Editing a nanobody against a bacterial toxin

The target was a toxin from a Gammaproteobacteria bacterium, possibly a single domain of it: MKGDGGGDQGDGKGESRSVKWRITVPARRDLAGIWPYTQLRWNAGQADRYLDLLTARIVWLAGNKNLWIVRDDIRDGLFCYGEGRHRIFFTETSGVLTVVRVLHERMDIKRYVK

The starting binder was this nanobody: QVQLVESGGGSVQAGGSLRLSCAASGQIGSIRVMGWFRQAPGKEREGVAALSIRSGSTYYADSVKGRFTVSLDNAKNTVYLQMNSLKPEDTALYYCAAGLVSVVSEFREENIHYWGQGTQVTVSA

Backbone model:
Amino acid sequence: MKGDGGGDQGDGKGESRSVKWRITVPARRDLAGIWPYTQLRWNAGQADRYLDLLTARIVWLAGNKNLWIVRDDIRDGLFCYGEGRHRIFFTETSGVLTVVRVLHERMDIKRYVK
Amino acid sequence: QVQLVESGGGSVQAGGSLRLSCAASGQIGSIRVMGWFRQAPGKEREGVAALSIRSGSTYYADSVKGRFTVSLDNAKNTVYLQMNSLKPEDTALYYCAAGLVSVVSEFREENIHYWGQGTQVTVSA
């Protein structure tokens, strides 16, 4: 058995692998409502998987700024990204990604994103 | 919304044990991680232990590893912190915390979306 001689000093992660993220109160309410709706239509397991997908996407977005989709047409500084049947709307200030809403794709965006 | 209610705090001699409980109620289906923070007098609040609701993955701060165990009772929607071999430096206000994202390595104060009121743990020398 041969150990990896991990002699080269590069084991540390890069400084900042992702932007910090947070979720506003309105967005928390959006996410909280998706779970019971999905559970009622399908089951708890699918609701769990779908909510996990949405929240994993938020974390993924924080690490992938180059993939953010600009929606300044709706509001200055707004970004979005679609996942499943929902769109994640967010902003960024001082290295913090802020999720402002998570809306179903058929909702009137201008009515609910202010 | 979600409400978190802690219990089980108190005073104990060094070397003793306590078990903290945190009951979650409300729209708890969206919670992905639960755990505990603590704040000692004059110090910043720090993460102590966390558990991913779905995977069961756990996190422990180095200072408590091997002495504290976090666990979940799904039937009661209650997370526990079993604290053994307590030391005076464990004295702090302990907070139950819950987040919407299932990443225990991201168990930082800014990623917490619901907080309990806190329960005091005091360990005498």

The site combined a strand of the toxin, carrying W21, with a helical surface running from R28 and W35 to L51, T55 and the acidic pair D48 and D52. The nanobody's R32 (CDR1) and R54 (CDR2) formed salt bridges with that pair, and its G29 backbone hydrogen bonded to the toxin's W35. In CDR3, L100 and H113 rested on the toxin's R28, while V101 and N111 met its W21.

Every structure and outcome here was computed, and nothing was measured. Numbering is sequential along each chain, not by an antibody scheme. Each trial edited the parent, meaning the best design so far.

In trial 1, the G29S/S30V/R32P/L100Y variant was predicted to be a weaker binder than the parent. It could not be placed reliably on the toxin. Proline at binder position 32 removed the charge that had paired with the toxin's D48 and D52, a plausible cost, though any of the edits could have contributed.

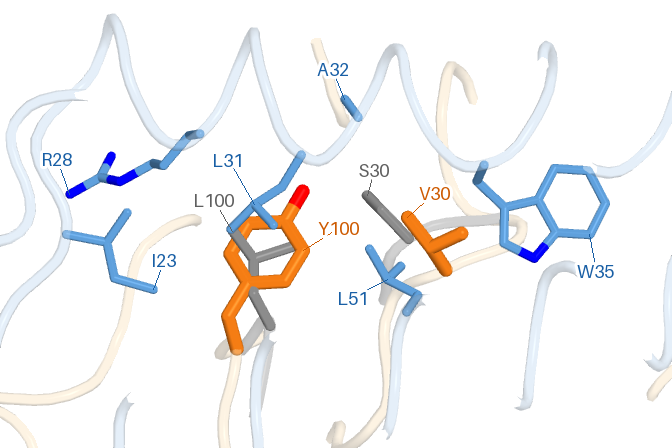
L100Y and S30V laid onto the parent's pose near the toxin's R28, W35 and L51, with old side chains gray, new ones orange and toxin residues blue. Dashes in these pictures mark polar contacts in a single prediction; the text goes by what most predictions agree on, which may be fewer bonds.

Trial 2 made R32G/R54K/R108Y/Y114K, and predicted affinity decreased. Again the model settled on no dependable arrangement. Both arginines facing the toxin's D48 and D52 had been replaced. Glycine cannot form a salt bridge and lysine offers fewer hydrogen bonds, so the acidic patch was probably less well served.

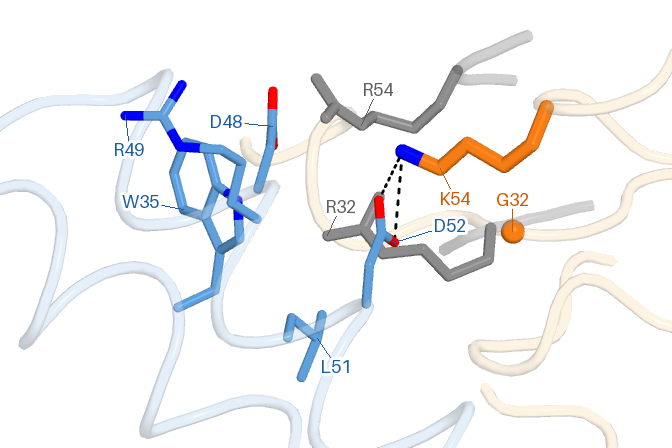
R54K and R32G near the toxin's D48, R49 and D52.

For E106N/F107L in trial 3, predicted affinity improved, and this became the parent. The binder's E106 had only grazed the toxin's W21, and F107 had no lasting contact. Neither replacement held on to the toxin. The binder shifted position, but the contacts did not explain the gain.

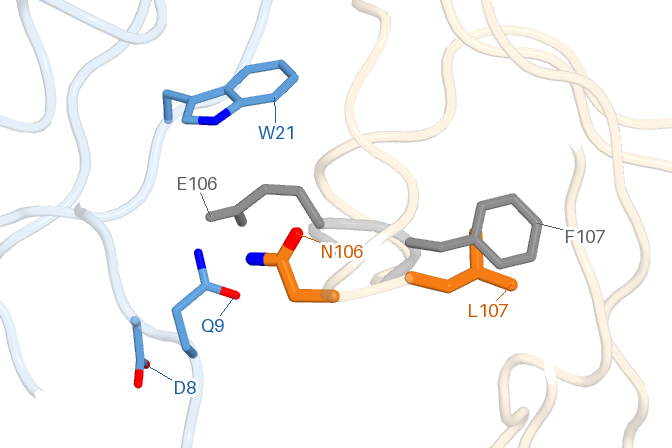
E106N and F107L near the toxin's D8, Q9 and W21.

I'd call trial 4, S30G/H113F, neutral for predicted binding. The new phenylalanine kept histidine's contact with the toxin's R28 and also reached its I23. As the binder moved, its L100 traded the toxin's R28 for A32, and its R32 left the toxin's L51. Gains and losses may have cancelled, and the parent stayed.

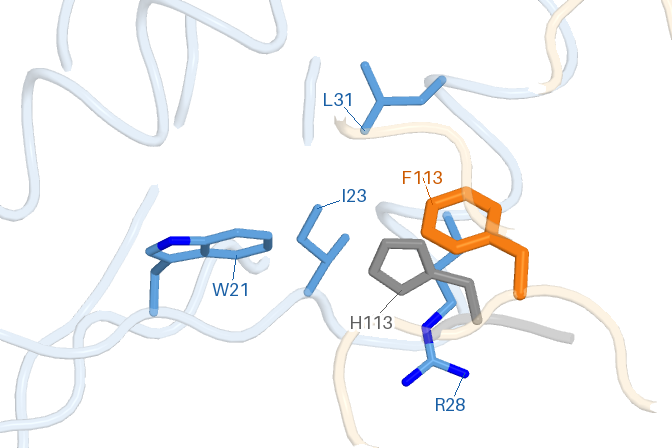
H113F beside the toxin's I23, R28 and L31.

Trial 5, S30D/L100Q, was expected to come out far behind the parent. No trustworthy complex emerged. Aspartate put a charge where the binder's S30 had brushed the toxin's A32, W35 and L51, and glutamine made neighboring surface on CDR3 polar. Both may have suited this greasy stretch of the toxin poorly.

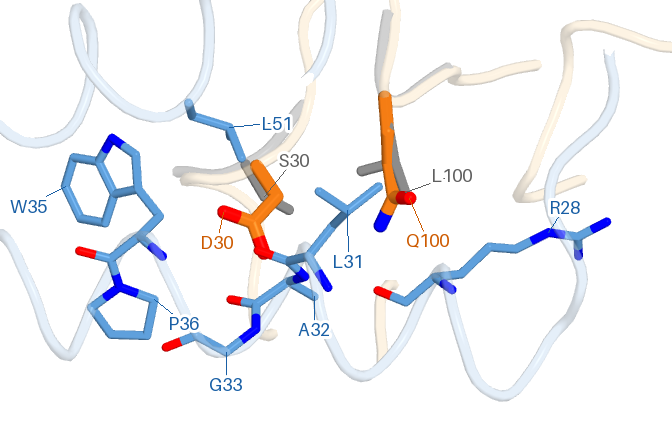
L100Q and S30D laid onto the parent's pose near the toxin's R28, A32, W35 and L51.

The S30G/V101I/E109P/H113F variant of trial 6 was a stronger predicted binder and became the parent. Isoleucine at binder position 101 kept valine's contacts with the toxin's W21 and T55 and extended to I23. The binder's F113 lay against the toxin's R28 and L31, while P109 stayed clear of the interface. In the shifted pose, the binder's R54 gave up its salt bridge to the toxin's D48.

Since S30G/H113F had been neutral, the gain appeared to need V101I, E109P or both. Isoleucine may have filled a hydrophobic space better, and proline may have stiffened the loop.

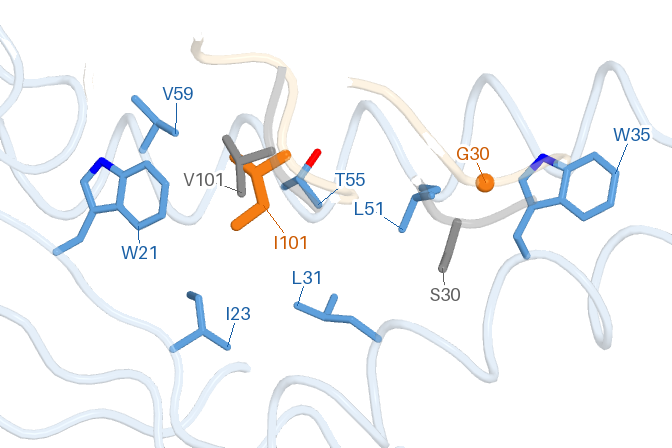
V101I and S30G near the toxin's W21, I23, W35, L51 and T55.

With E110L/N111Y in trial 7, modelled affinity fell. The binder's N111 had hydrogen bonded to the toxin's backbone at W21 and I23, whereas tyrosine merely leaned on W21. Leucine at binder position 110 still touched the toxin's R22 but lost the backbone hydrogen bond to its R28. A small amide is well suited to pairing with a strand's backbone, and extra bulk apparently did not compensate.

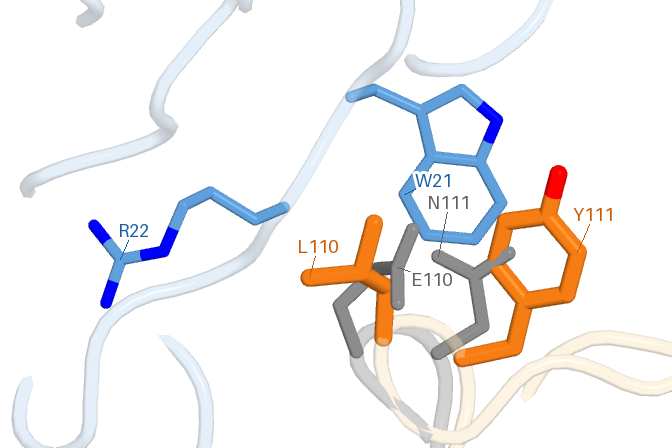
E110L and N111Y near the toxin's W21 and R22, with the old binder laid onto the new pose.

For G30S/R54K/I112F/F113W in trial 8, predicted affinity was badly compromised. The model gave no reliable placement. Larger rings may have crowded the toxin's R28 and L31, where the binder's F113 had sat, but the arginine paired with the toxin's D52 was replaced too, so the cause remained open.

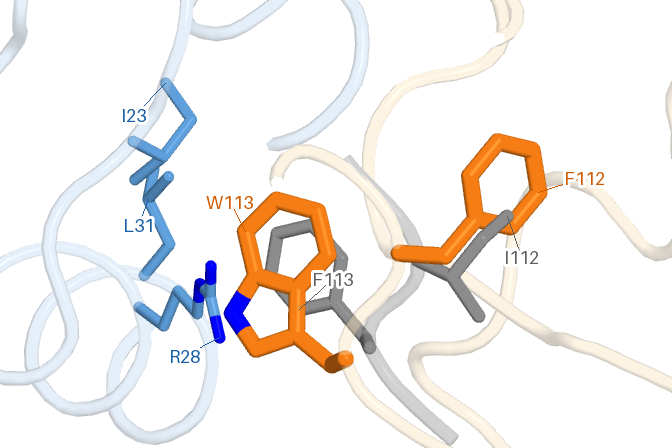
F113W and I112F near the toxin's I23, R28 and L31.

Trial 9, G30D/L100V, counted as a heavy loss for predicted binding, with no convincing bound structure. The binder's L100 had rested on the toxin's L31 and A32, which the shorter valine may have struggled to reach. Aspartate again brought a charge close to the toxin's W35 and L51.

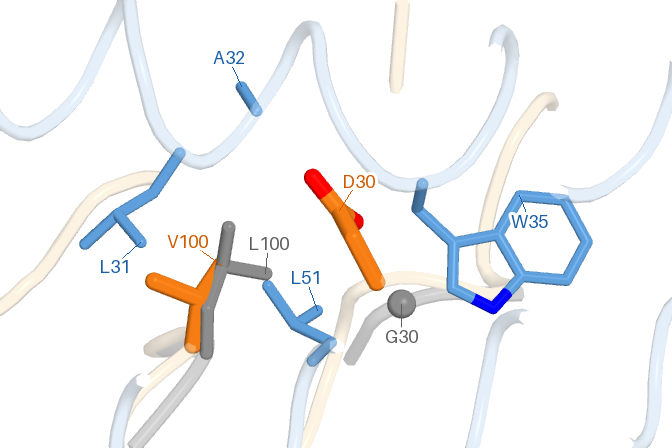
L100V and G30D near the toxin's L31, A32, W35 and L51.

R108L/F113Y, in trial 10, was expected to finish behind the parent. Leucine brushed the toxin's W21, where the binder's R108 had made no lasting contact. Tyrosine kept the toxin's R28 but exchanged its L31 for A32 as the binder moved. The added hydroxyl may have unsettled the ring, although contacts were gained elsewhere and the explanation was unclear.

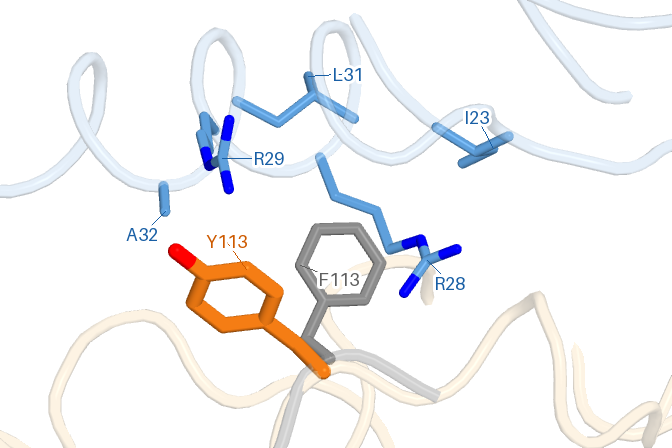
F113Y beside the toxin's R28, L31 and A32.

In trial 11, the G29M/I101M variant was a much weaker binder in the prediction. At binder position 29, side chain contact with the toxin's W35 replaced the backbone hydrogen bond. At 101, methionine kept the toxin's W21 and T55 but swapped I23 for I58, and the binder's V103 came away from W21. Flexible methionine may have fitted less snugly than branched isoleucine.

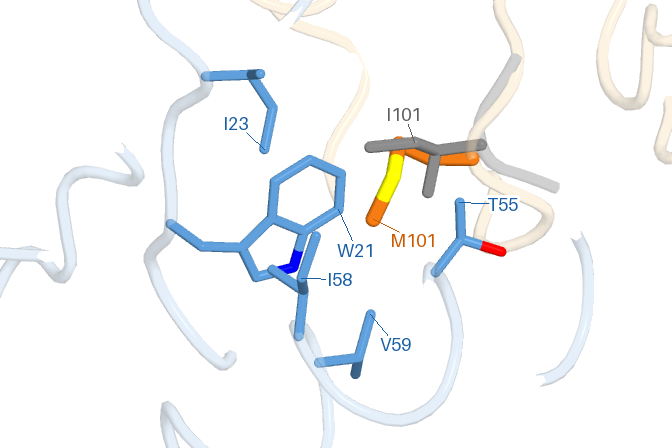
I101M among the toxin's W21, I23, T55 and I58.

Trial 12 introduced G29V/L100A/V103I/I112T, and computed affinity dropped steeply. The binder's placement became uncertain. Alanine removed most of the side chain that had covered the toxin's L31 and A32, and valine may have disturbed the backbone bonded to its W35. Neither could be blamed alone.

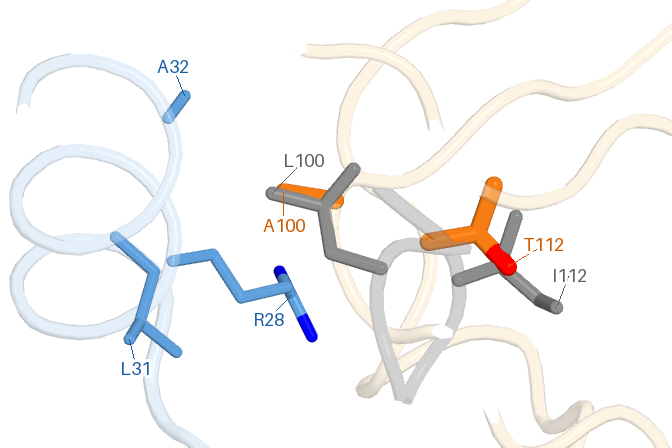
L100A and I112T near the toxin's R28, L31 and A32.

For I28T/I31L in trial 13, modelled affinity improved, and the pair was carried forward. Neither CDR1 position made steady contact with the toxin before or after. A change in the loop's own shape was possible, but the contacts offered no explanation.

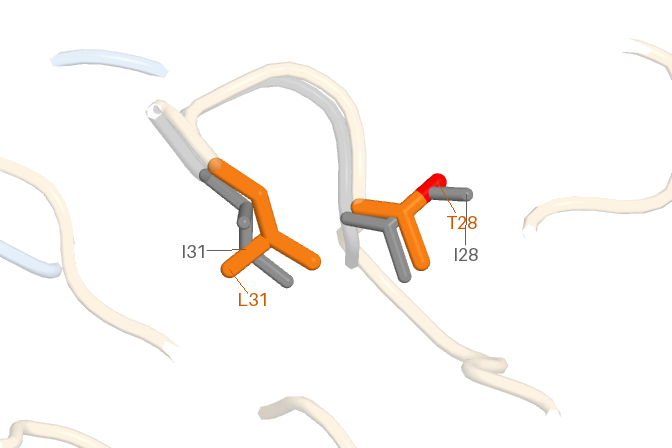
I28T and I31L, with no toxin residue close enough to be drawn.

I'd call trial 14, S102P/N106D, a winner for predicted binding, and it became the parent. The binder's N106 had been lying against the toxin's W21, and aspartate instead formed a salt bridge with its K20. Proline lightly touched the toxin's T55, which serine had not steadily reached. The new charge pair, a firmer CDR3 or both could have helped.

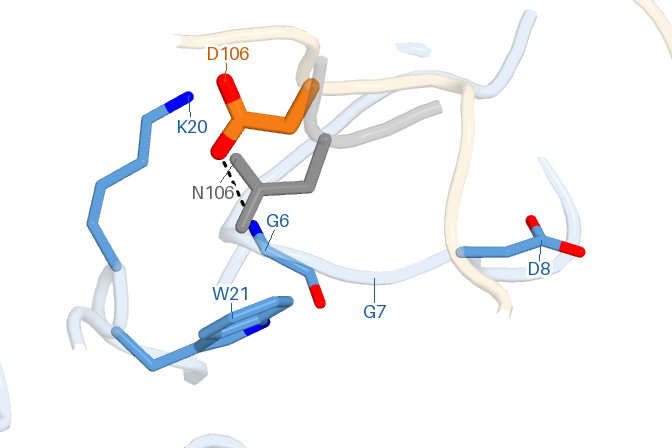
N106D near the toxin's K20 and W21.

Trial 15, G30A/R54L, was expected to land far behind the parent. Leucine abolished the salt bridge to the toxin's D52 and found no other partner. Alanine pressed on the toxin's W35, and the binder's G29 lost its hydrogen bond to that residue. Even a methyl group may have displaced the loop, though the missing charge was an equally plausible cause.

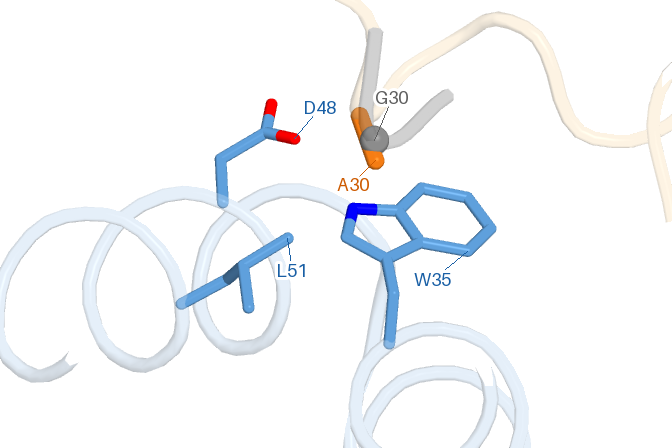
G30A beside the toxin's W35, D48 and L51.

The I101G/R108E variant in trial 16 was predicted to bind far more weakly. The binder's R108 had hydrogen bonded to the toxin's W21 backbone while sitting near the like charge of its K20. Glutamate turned that apparent repulsion into a salt bridge. Glycine, however, gave up all of isoleucine's contacts with the toxin's W21, I23 and T55, and the binder shifted. The lost hydrophobic contact probably outweighed any benefit from the charge.

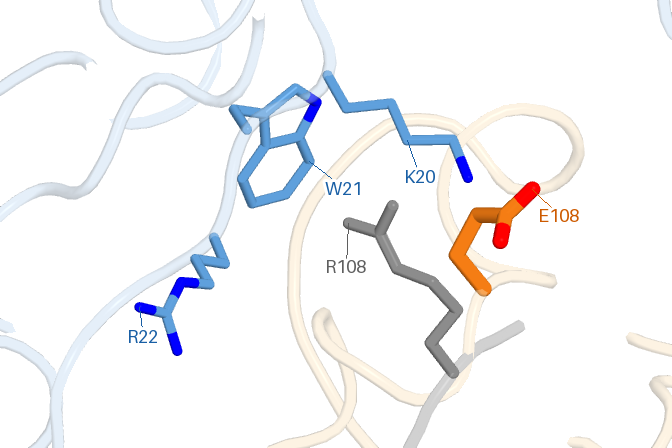
R108E near the toxin's K20, W21 and R22.

As a result of L100F/R108K/E110F/F113L in trial 17, predicted affinity decreased sharply. Binder positions 100 and 113 both lost the toxin's L31, with F100 reaching its L51 instead. Positions 108 and 110 lost their hydrogen bonds to the toxin's W21 and R28. The binder moved, and its G29 no longer bonded to the toxin's W35, suggesting that the damage spread beyond CDR3.

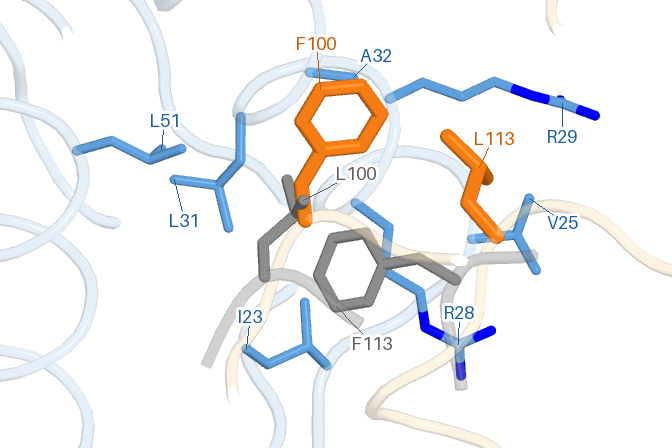
L100F and F113L near the toxin's R28, L31, A32 and L51.

For L100I/P102N/R108T/N111Y in trial 18, computed affinity was severely compromised. In a shifted pose, isoleucine exchanged the toxin's A32 for L51, and the binder's N102 and T108 made no lasting contact. Tyrosine at binder position 111 again touched the toxin's W21 without bonding to its backbone. With R108 also gone, the hold on that strand had probably loosened.

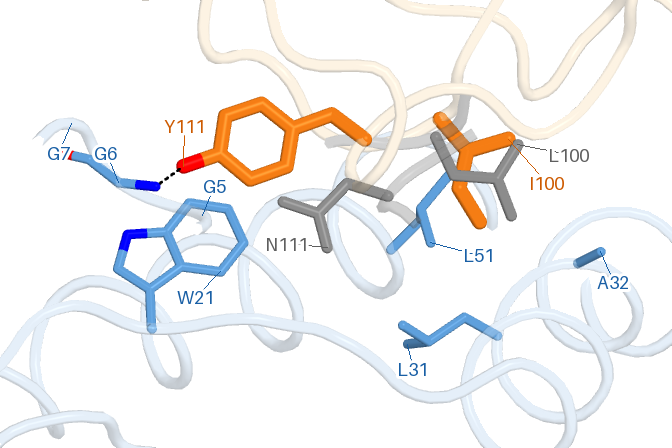
N111Y and L100I near the toxin's W21, L31, A32 and L51.

Trial 19, L100F/V103N, was a large setback for predicted binding. Phenylalanine kept the toxin's L31 and A32, and asparagine still met its W21, so the contacts explained little. The binder's N111 did lose touch with the toxin's R22. A bulky ring on the helix or a polar group against tryptophan may have fitted poorly despite touching the same residues.

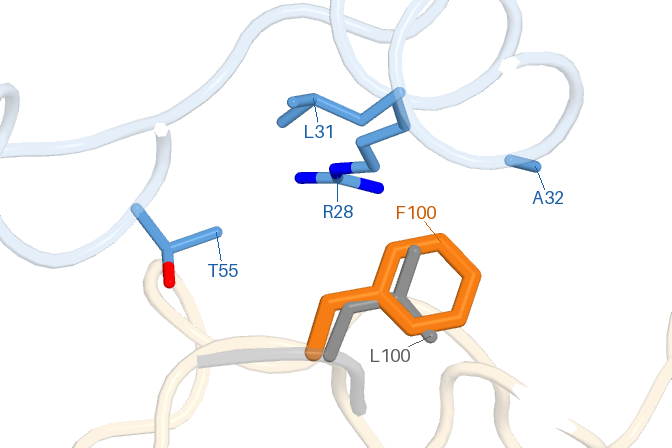
L100F beside the toxin's R28, L31 and A32.

The best design came from trial 14. It carried I28T/S30G/I31L/V101I/S102P/E106D/F107L/E109P/H113F, had a confidently modelled interface and was predicted to bind far better than the start.

Its sequence was: QVQLVESGGGSVQAGGSLRLSCAASGQTGGLRVMGWFRQAPGKEREGVAALSIRSGSTYYADSVKGRFTVSLDNAKNTVYLQMNSLKPEDTALYYCAAGLIPVVSDLRPENIFYWGQGTQVTVSA

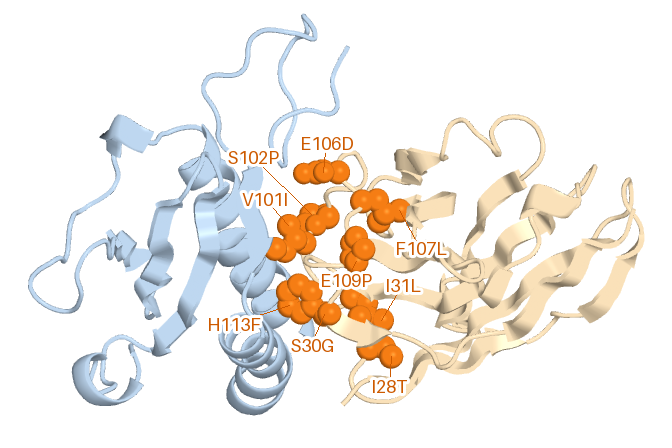
The final complex, with the toxin pale blue, the binder pale orange and side chains that differ from the start as orange spheres.

The predictions favored a hydrophobic CDR3 core of well matched size. That meant the binder's L100 on the toxin's L31 and A32, I101 across its W21, I23 and T55, V103 on its W21, and F113 against its R28 and L31. Every variant that replaced L100 lost ground, whether the newcomer was smaller, larger, polar or just differently branched.

Around that core, they favored specific polar partners. The binder's R32 and R54 supplied positive charge for the toxin's D48 and D52, and D106 supplied negative charge for its K20. The binder's R108 and N111 hydrogen bonded to the toxin's W21 backbone, and E110 made a backbone hydrogen bond with its R28. Beside the toxin's W35, the preference was for glycine at binder position 29 and little or no side chain at 30. Prolines at 102 and 109 both arrived in improved designs.

The predictions argued against removing the arginines, putting aspartate at binder position 30, hollowing out 100 or 101, enlarging the ring at 113, or trading the amide at 111 for tyrosine. Because every trial combined edits, these preferences described the set of residues more securely than any one of them.